# Side chains at the interface of a minibinder and a bacterial isomerase

The target, a bacterial peptidyl-prolyl cis-trans isomerase: MRSSGSDDELRTITLHFRSFARFGVAPIVTRRADGLSIYRRGTSYNCQKSRKRRNAMKTASGLEYIEIEAGMGAQAESGKTVHVHYTGKFQNGQVFDSSIPRGEPLSFQLGAGRVIKGWDEGIALMKVGGKAQLIIPPHLGYGERGAGGVIPPNATLVFDVELVDVK

The starting minibinder, 64 residues long: MSEERRLLLKMLKFMRKNAPFGPGAAPYLNKMIRKAKNGELTEKEKEYIYSMFEQFLELREQFQ

A model of the two together, with the target as the first chain:
């Protein structure tokens, strides 16, 4: 495992941060994980209630796709650039990342392997304006390796996603 | 360069190297590093970077 260099560097940066920031600038331990789908409740009532099961649709790859809101715009297509807002969380609901507080969606070429496989597959099912929850098994995510001590090995990840635009 | 900018840059570079949070974190961190080098970080961006580093420390502790 660990050469002491990376851990020493983190310790040094952390000590600098603690002395500089005084009280910890943002003791924000939990981020809202479901801000896209749950807080966008519609009050208008024009057959909004779909009898669609909120059951996860599971694809052949094992991706679980839960449609929260159908998009009415352009279909996401492999090769196009998509703009996506997301909140990523573990199965226990703890948020590990979100584009929402950053105020700008992530932009990337769909189907190009620029993101984890579950995203390339799941976002391809969406239309602009759509909102979905993706439940991504490890082989469609970060696998046995995990990611940088933040995503543990063999993690199932949950992403609330909104397809903002396709270009 | 100010002491704050130097600290932010160290934090950003460490996070980019050691802790991809999710699929969108790397491009965001790359952008923030560029802005920090150019002195272009806004106060809102600085506040978020601090909170992101706090989150990184907490997540890392949980999985150590």
């Amino acid at each position: 495992m660990r050469s002491s260099g990376s851990d020493d560097e983190l310790r040094t940066i952390t000590l600098h941060f603690r002395s500089f920031a005084r009280f910890g600038v943002a003791p924000i331990v939990t981020r809202r994980a479901d801000g896209l789908s749950i807080y966008r409740r519609g009050t208008s009532y024009n057959c909004q209630k779909s009898r669609k099961r909120r059951n996860a649709m599971k694809t052949a790859s094992g991706l679980e796709y839960i449609e929260i809101e159908a998009g009415m715009g352009a279909q996401a297509e492999s090769g196009k650039t998509v703009h996506v807002h997301y909140t990523g969380k573990f199965q226990n609901g703890q948020v590990f990342d979100s584009s929402i507080p950053r105020g700008e969606p992530l932009s990337f070429q769909l189907g190009a392997g620029r993101v984890i496989k579950g995203w390339d597959e799941g976002i391809a099912l969406m239309k602009v304006g759509g909102k979905a929850q993706l439940i991504i098994p490890p082989h469609l995510g970060y696998g046995e390796r995990g990611a940088g001590g933040v995503i543990p090995p063999n993690a199932t990840l949950v992403f609330d996603v909104e397809l903002v635009d396709v270009k | 360069m100010s002491e704050e900018r130097r600290l932010l840059l160290k934090m950003l570079k460490f996070m980019r190297k050691n802790a991809p949070f999710g699929p969108g974190a790397a491009p965001y961190l790359n952008k923030m590093i560029r802005k920090a080098k150019n002195g272009e970080l806004t106060e809102k961006e600085k506040e978020y970077i601090y909170s992101m580093f706090e989150q990184f420390l907490e997540l890392r502790e949980q999985f150590q």

Binder helices 1 and 3 grip a target helix bearing L10, I13 and F17. The loop after binder helix 1 reaches a hydrophobic patch at target V115, W119 and F159, while the end of helix 3 covers target F90, F96 and P152.

All structures here are computed, and each change in binding is a model's estimate of the interface, with nothing measured. Each variant is built on and compared with the incumbent, the best design so far.

## E4→F and F14→V

What if helix 1 gains a ring at position 4 and gives one up at 14?

Prediction: binding is about unchanged. Position 4 still touches target F20, and the smaller valine still reaches target E9, L10 and I13, suggesting that this ring is dispensable. The starting design remains the incumbent.

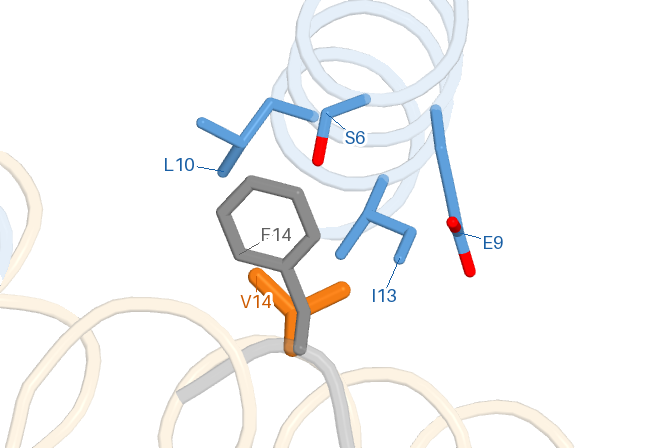
F14→V beside target S6, E9, L10 and I13, with the old side chain gray, the new orange and target residues blue. These views use one predicted model apiece and draw its polar contacts as dashes; a bond that most other predictions lack is treated as absent in the text.

## P23→K and E54→P

What do lysine in the loop and proline in helix 3 do?

Prediction: a large loss. P23 ordinarily meets target V115, W119 and F159, and E54 forms a salt bridge with target R18. The variant cannot be placed confidently; burying a charge or disrupting the helix could each be responsible.

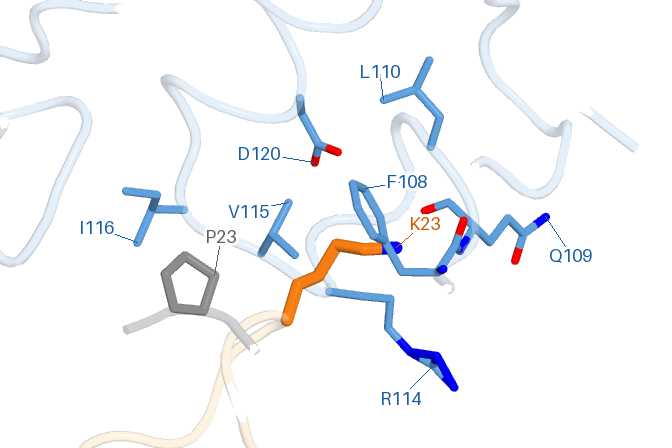
P23→K laid onto the incumbent's pose, near target R114, V115 and I116.

## E54→W and L59→Y

How does helix 3 take two aromatic swaps?

Prediction: weaker binding. Tryptophan removes the charge facing target R18, and tyrosine replaces a leucine against target Q94 and F96. Without a reliable pose, crowding is only a possibility.

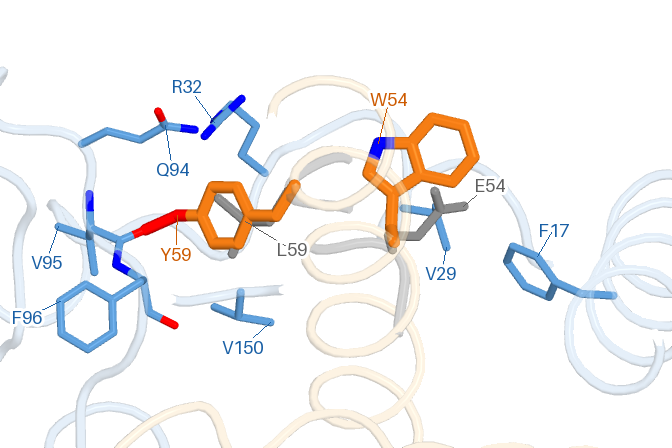
E54→W and L59→Y with target F17, V29, Q94 and F96.

## E54→K and L59→Y

And if lysine at 54 accompanies that tyrosine?

Prediction: a loss, with an uncertain pose. Lysine might repel target R18, but the shared L59→Y could account for both this result and the previous one.

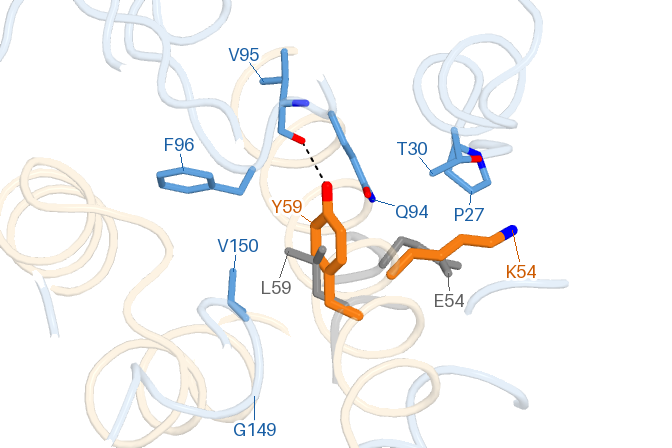
E54→K and L59→Y with target P27, T30, Q94 and F96.

## G24→N and Q55→W

What happens when loop position 24 and helix 3 position 55 grow?

Prediction: the variant binds more weakly. In the incumbent, G24 grazes target Y86 and D97, and Q55 hydrogen-bonds to the backbone of target V95. The new arrangement is unresolved, though tryptophan seems unlikely to reproduce that bond.

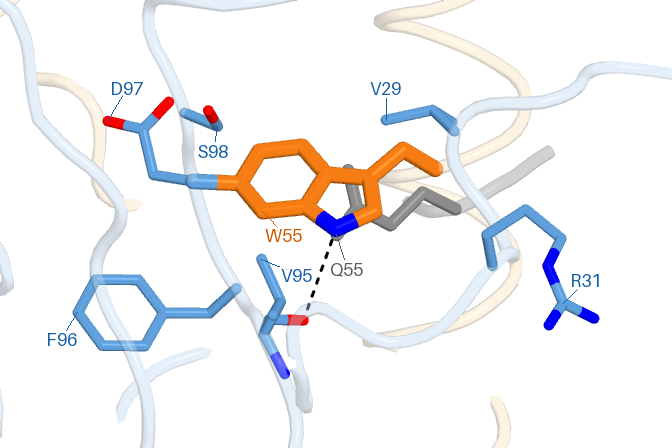
Q55→W near target V95, F96 and D97.

## K10→Y and L59→V

What about tyrosine in helix 1 and valine in helix 3?

Prediction: binding weakens. The original residues rest on target I13 and on target Q94 and F96, respectively. Valine is shorter and less helix-friendly than leucine, which may matter, but no dependable pose shows it.

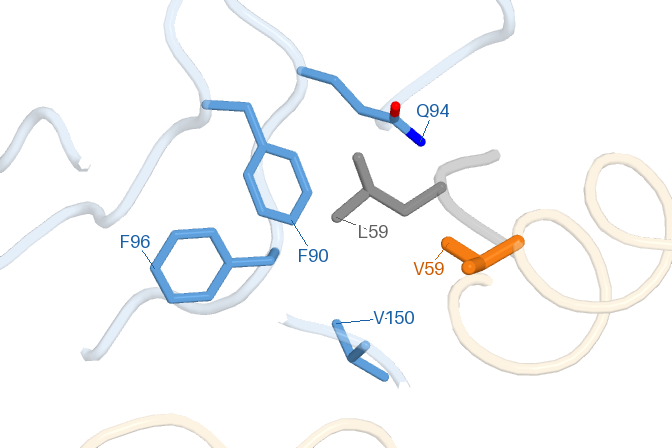
L59→V among target F90, Q94, F96 and V150.

## E4→Q and L7→R

How does helix 1 respond to glutamine and arginine?

Prediction: little difference. The pose shifts, and neither new residue holds a steady contact, whereas E4 touches target F20 and L7 touches target H16, F17 and F20. This end of the helix may contribute little.

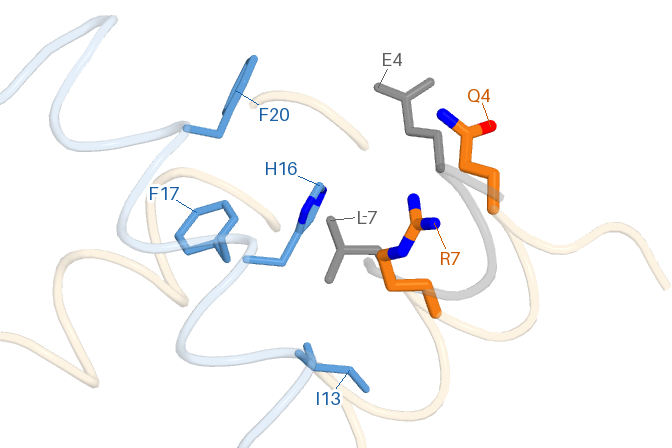
E4→Q and L7→R with target I13, H16, F17 and F20.

## Y48→W and F63→M

What follows from replacing two aromatics in helix 3?

Prediction: a loss. Y48 lies against target P101 and R102, and F63 against target F90 and P152. Their ring shapes may suit those surfaces, but the replacements' contacts are uncertain.

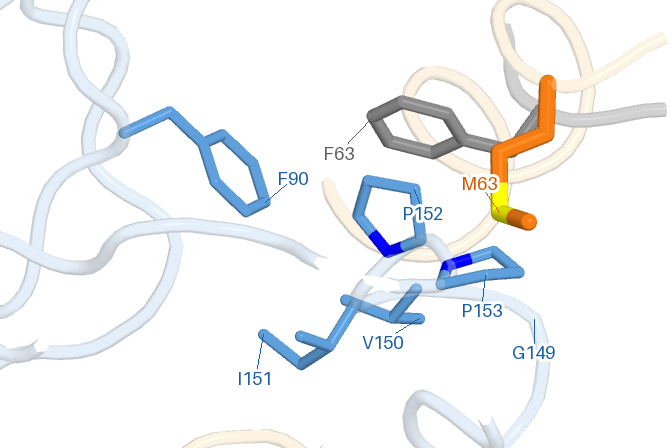
F63→M near target F90, V150 and P152.

## F53→Y and L59→Q

What if helix 3 becomes more polar?

Prediction: weaker binding, with no trustworthy placement. F53 normally sits on target L10, I13 and F17, and L59 on target F96. Either new polar group might shed water there without finding a partner.

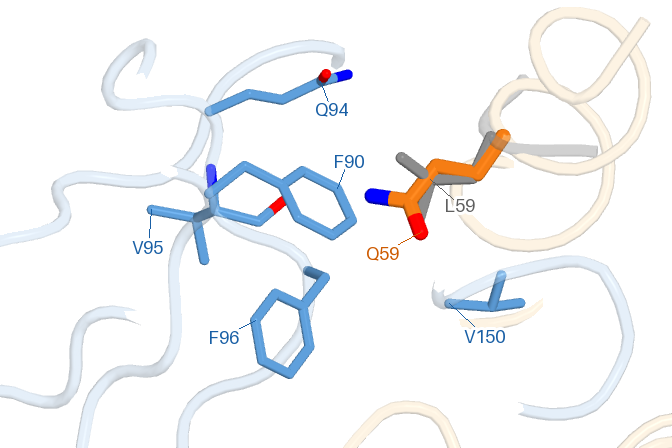
L59→Q overlaid on the incumbent's pose, beside target F90, Q94 and F96.

## F14→L and K31→G

How do leucine in helix 1 and glycine in helix 2 fare?

Prediction: a loss, and the pose is doubtful. Glycine removes the salt bridge to target E104 and may loosen its helix. Given the earlier tolerance of valine at 14, K31→G is the likelier cause.

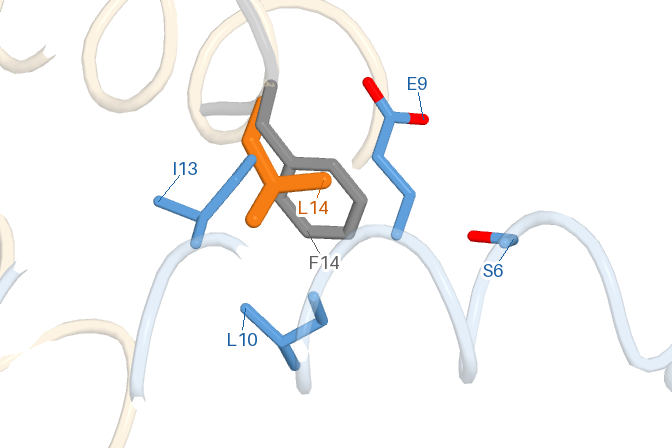
F14→L superimposed on the incumbent's pose, near target E9, L10 and I13.

## E58→R and R60→K

Does rearranging charges on helix 3 matter?

Prediction: essentially no change. Position 58 has no steady partner either way. K60 keeps touching target L10 but lacks arginine's salt bridge to target D7, so that bridge appears optional.

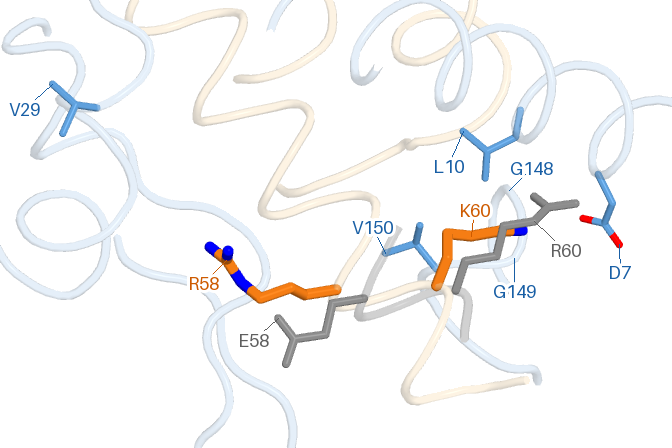
E58→R and R60→K with target D7, L10 and V29.

## F21→L and F53→Q

What comes of exchanging phenylalanines in the loop and helix 3?

Prediction: the design binds more weakly. The F21 ring meets target D97 and V150; F53 meets target L10, I13 and F17. Reduced hydrophobic burial is plausible, although the new geometry is unsettled.

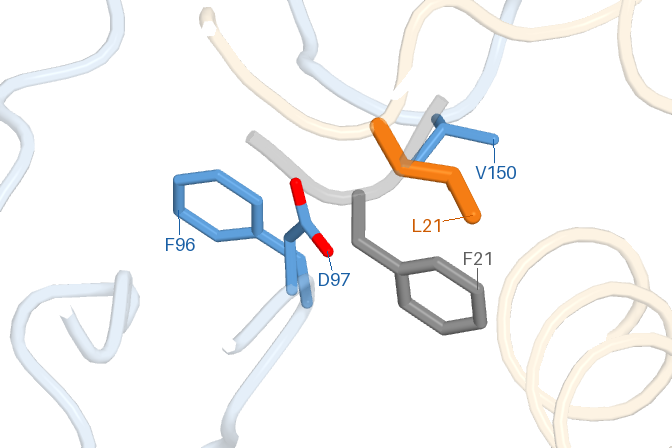
F21→L beside target F96, D97 and V150.

## P23→E and A25→G

What if glutamate enters the loop and glycine enters helix 2?

Prediction: binding stays about level. E23 merely brushes target R114, giving up proline's hydrophobic contacts, while binder P27 gains target L106. The contacts do not readily explain this tolerance. The starting design is still the incumbent.

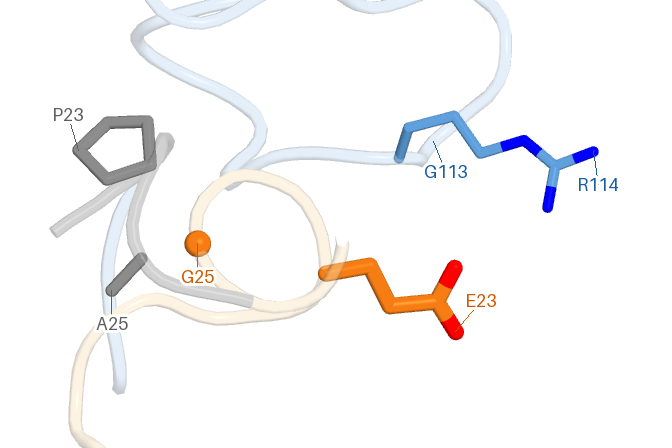
P23→E and A25→G near target G113 and R114, with the old binder laid onto the new pose.

## P20→G and E47→K

What about glycine in the loop and lysine in helix 3?

Prediction: a large gain. Where proline leans on target A147, glycine forms a backbone hydrogen bond with target G148, perhaps helped by flexibility and the NH group that proline lacks. K47 reaches target I28, whereas glutamate has no steady contact. Binder Q55 and R60 add bonds to the target backbone. Neither swap is isolated, and both enter the new incumbent.

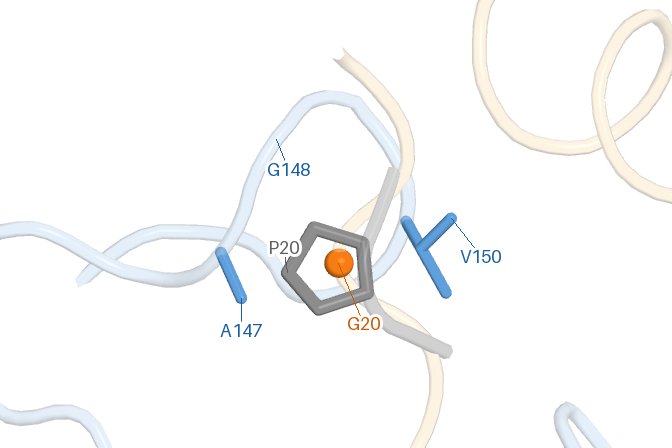
P20→G beside target A147, G148 and V150.

## G22→Q and F63→N

How does this incumbent take amides in the loop and helix 3?

Prediction: much weaker binding. Q22 touches target D97 without glycine's backbone bond, and binder G20 loses its bond to target G148. N63 bonds to the backbone of target G149 and V150 but leaves target F90. The added bonds apparently cannot compensate.

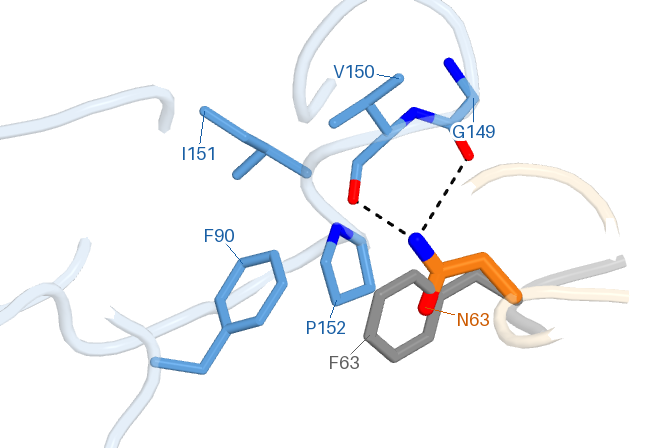
F63→N with target F90, G149, V150 and P152.

## R5→E and G22→Q

What if that glutamine comes with a charge reversal in helix 1?

Prediction: another large loss. Neither residue at 5 contacts the target steadily, which points toward Q22. It bonds to the backbone of target F96, yet binder G20, F21 and P23 all lose contacts, suggesting a displaced loop.

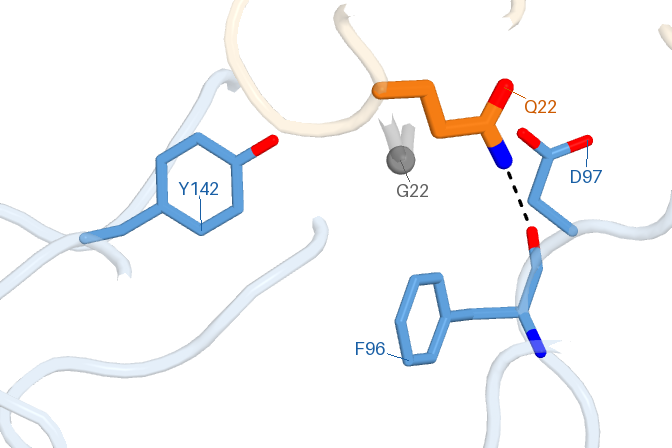
G22→Q near target F96, D97 and Y142.

## K44→L and Q62→L

What do two leucines do in helix 3?

Prediction: binding falls sharply. Position 44 has no steady contact before or after. L62 cannot make glutamine's hydrogen bond to target Q94, and binder Q55 and R60 lose their recently gained bonds. That polar network may be important.

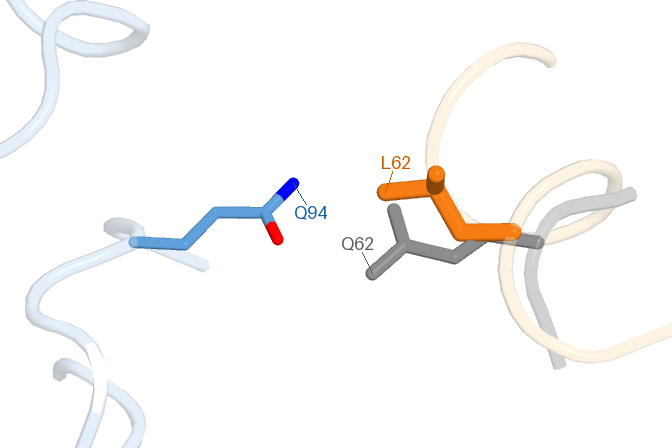
Q62→L beside target Q94.

## F21→Y and G22→Q

How do tyrosine and glutamine behave as loop neighbors?

Prediction: the variant binds far more weakly. Both backbones bond to target Y142, and Y21 touches target A147, V150 and I151. However, the loop loses bonds to target G148 and Y86, and binder E54 loses its salt bridge. Q22 is again the common suspect.

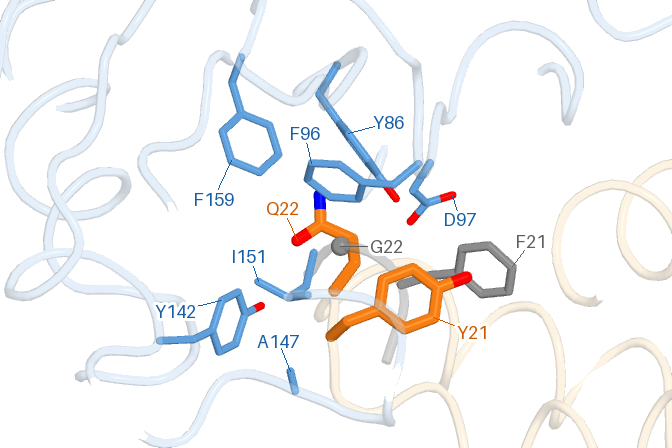
F21→Y and G22→Q among target Y86, D97, Y142, A147 and I151.

## F21→Y and A25→P

And if that tyrosine is paired with proline at the start of helix 2?

Prediction: tighter binding. The ring moves from target D97 and V150 to V115 and I116, and its hydroxyl bonds to the backbone of target G113. The loop trades backbone bonds with target G148 and D97 for ones with I116 and Y142. P25, like alanine, only skims the target, but may steady the turn. Credit cannot be divided, and both swaps carry forward.

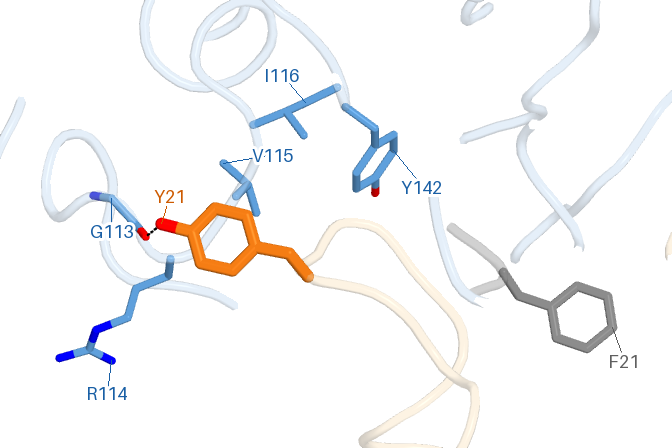
F21→Y with target G113, V115, I116 and Y142, the old binder laid onto the new pose.

## What this target wants

The best design overall carries P20→G, F21→Y, A25→P and E47→K, and is predicted to bind much more tightly than the start: MSEERRLLLKMLKFMRKNAGYGPGPAPYLNKMIRKAKNGELTEKEKKYIYSMFEQFLELREQFQ

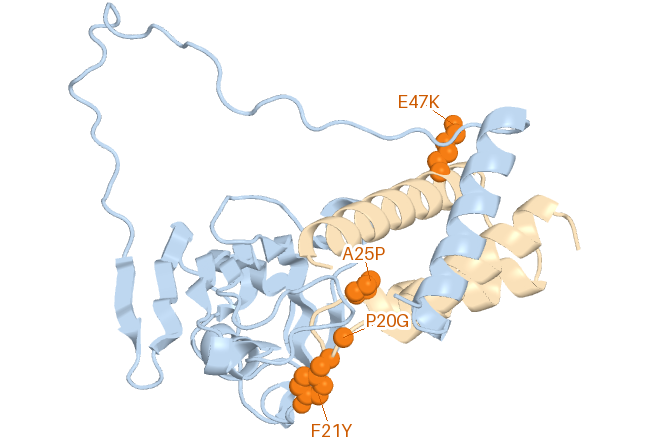
The final complex, target pale blue and binder pale orange, with changed side chains as orange spheres.

The predictions favor a binder loop whose backbone can hydrogen-bond to the target. That means G20 (introduced with K47), Y21 against target V115 and I116 (introduced with P25), and glycine retained at 22. Every variant carrying Q22 shows a large predicted loss.

Along binder helix 3, they favor hydrophobic F53 against the target helix, L59 on target F96, and F63 on target F90 and P152. Around these, they favor keeping aromatic Y48, acidic E54, the hydrogen-bonding amides Q55 and Q62, and helix 2's K31 opposite target E104. Binder positions 4, 7, 58 and 60 appear more forgiving.

The predictions disfavor polar replacements on the hydrophobic face of helix 3, and proline or glycine in mid-helix. Because the swaps come in pairs, each single-position preference remains an inference.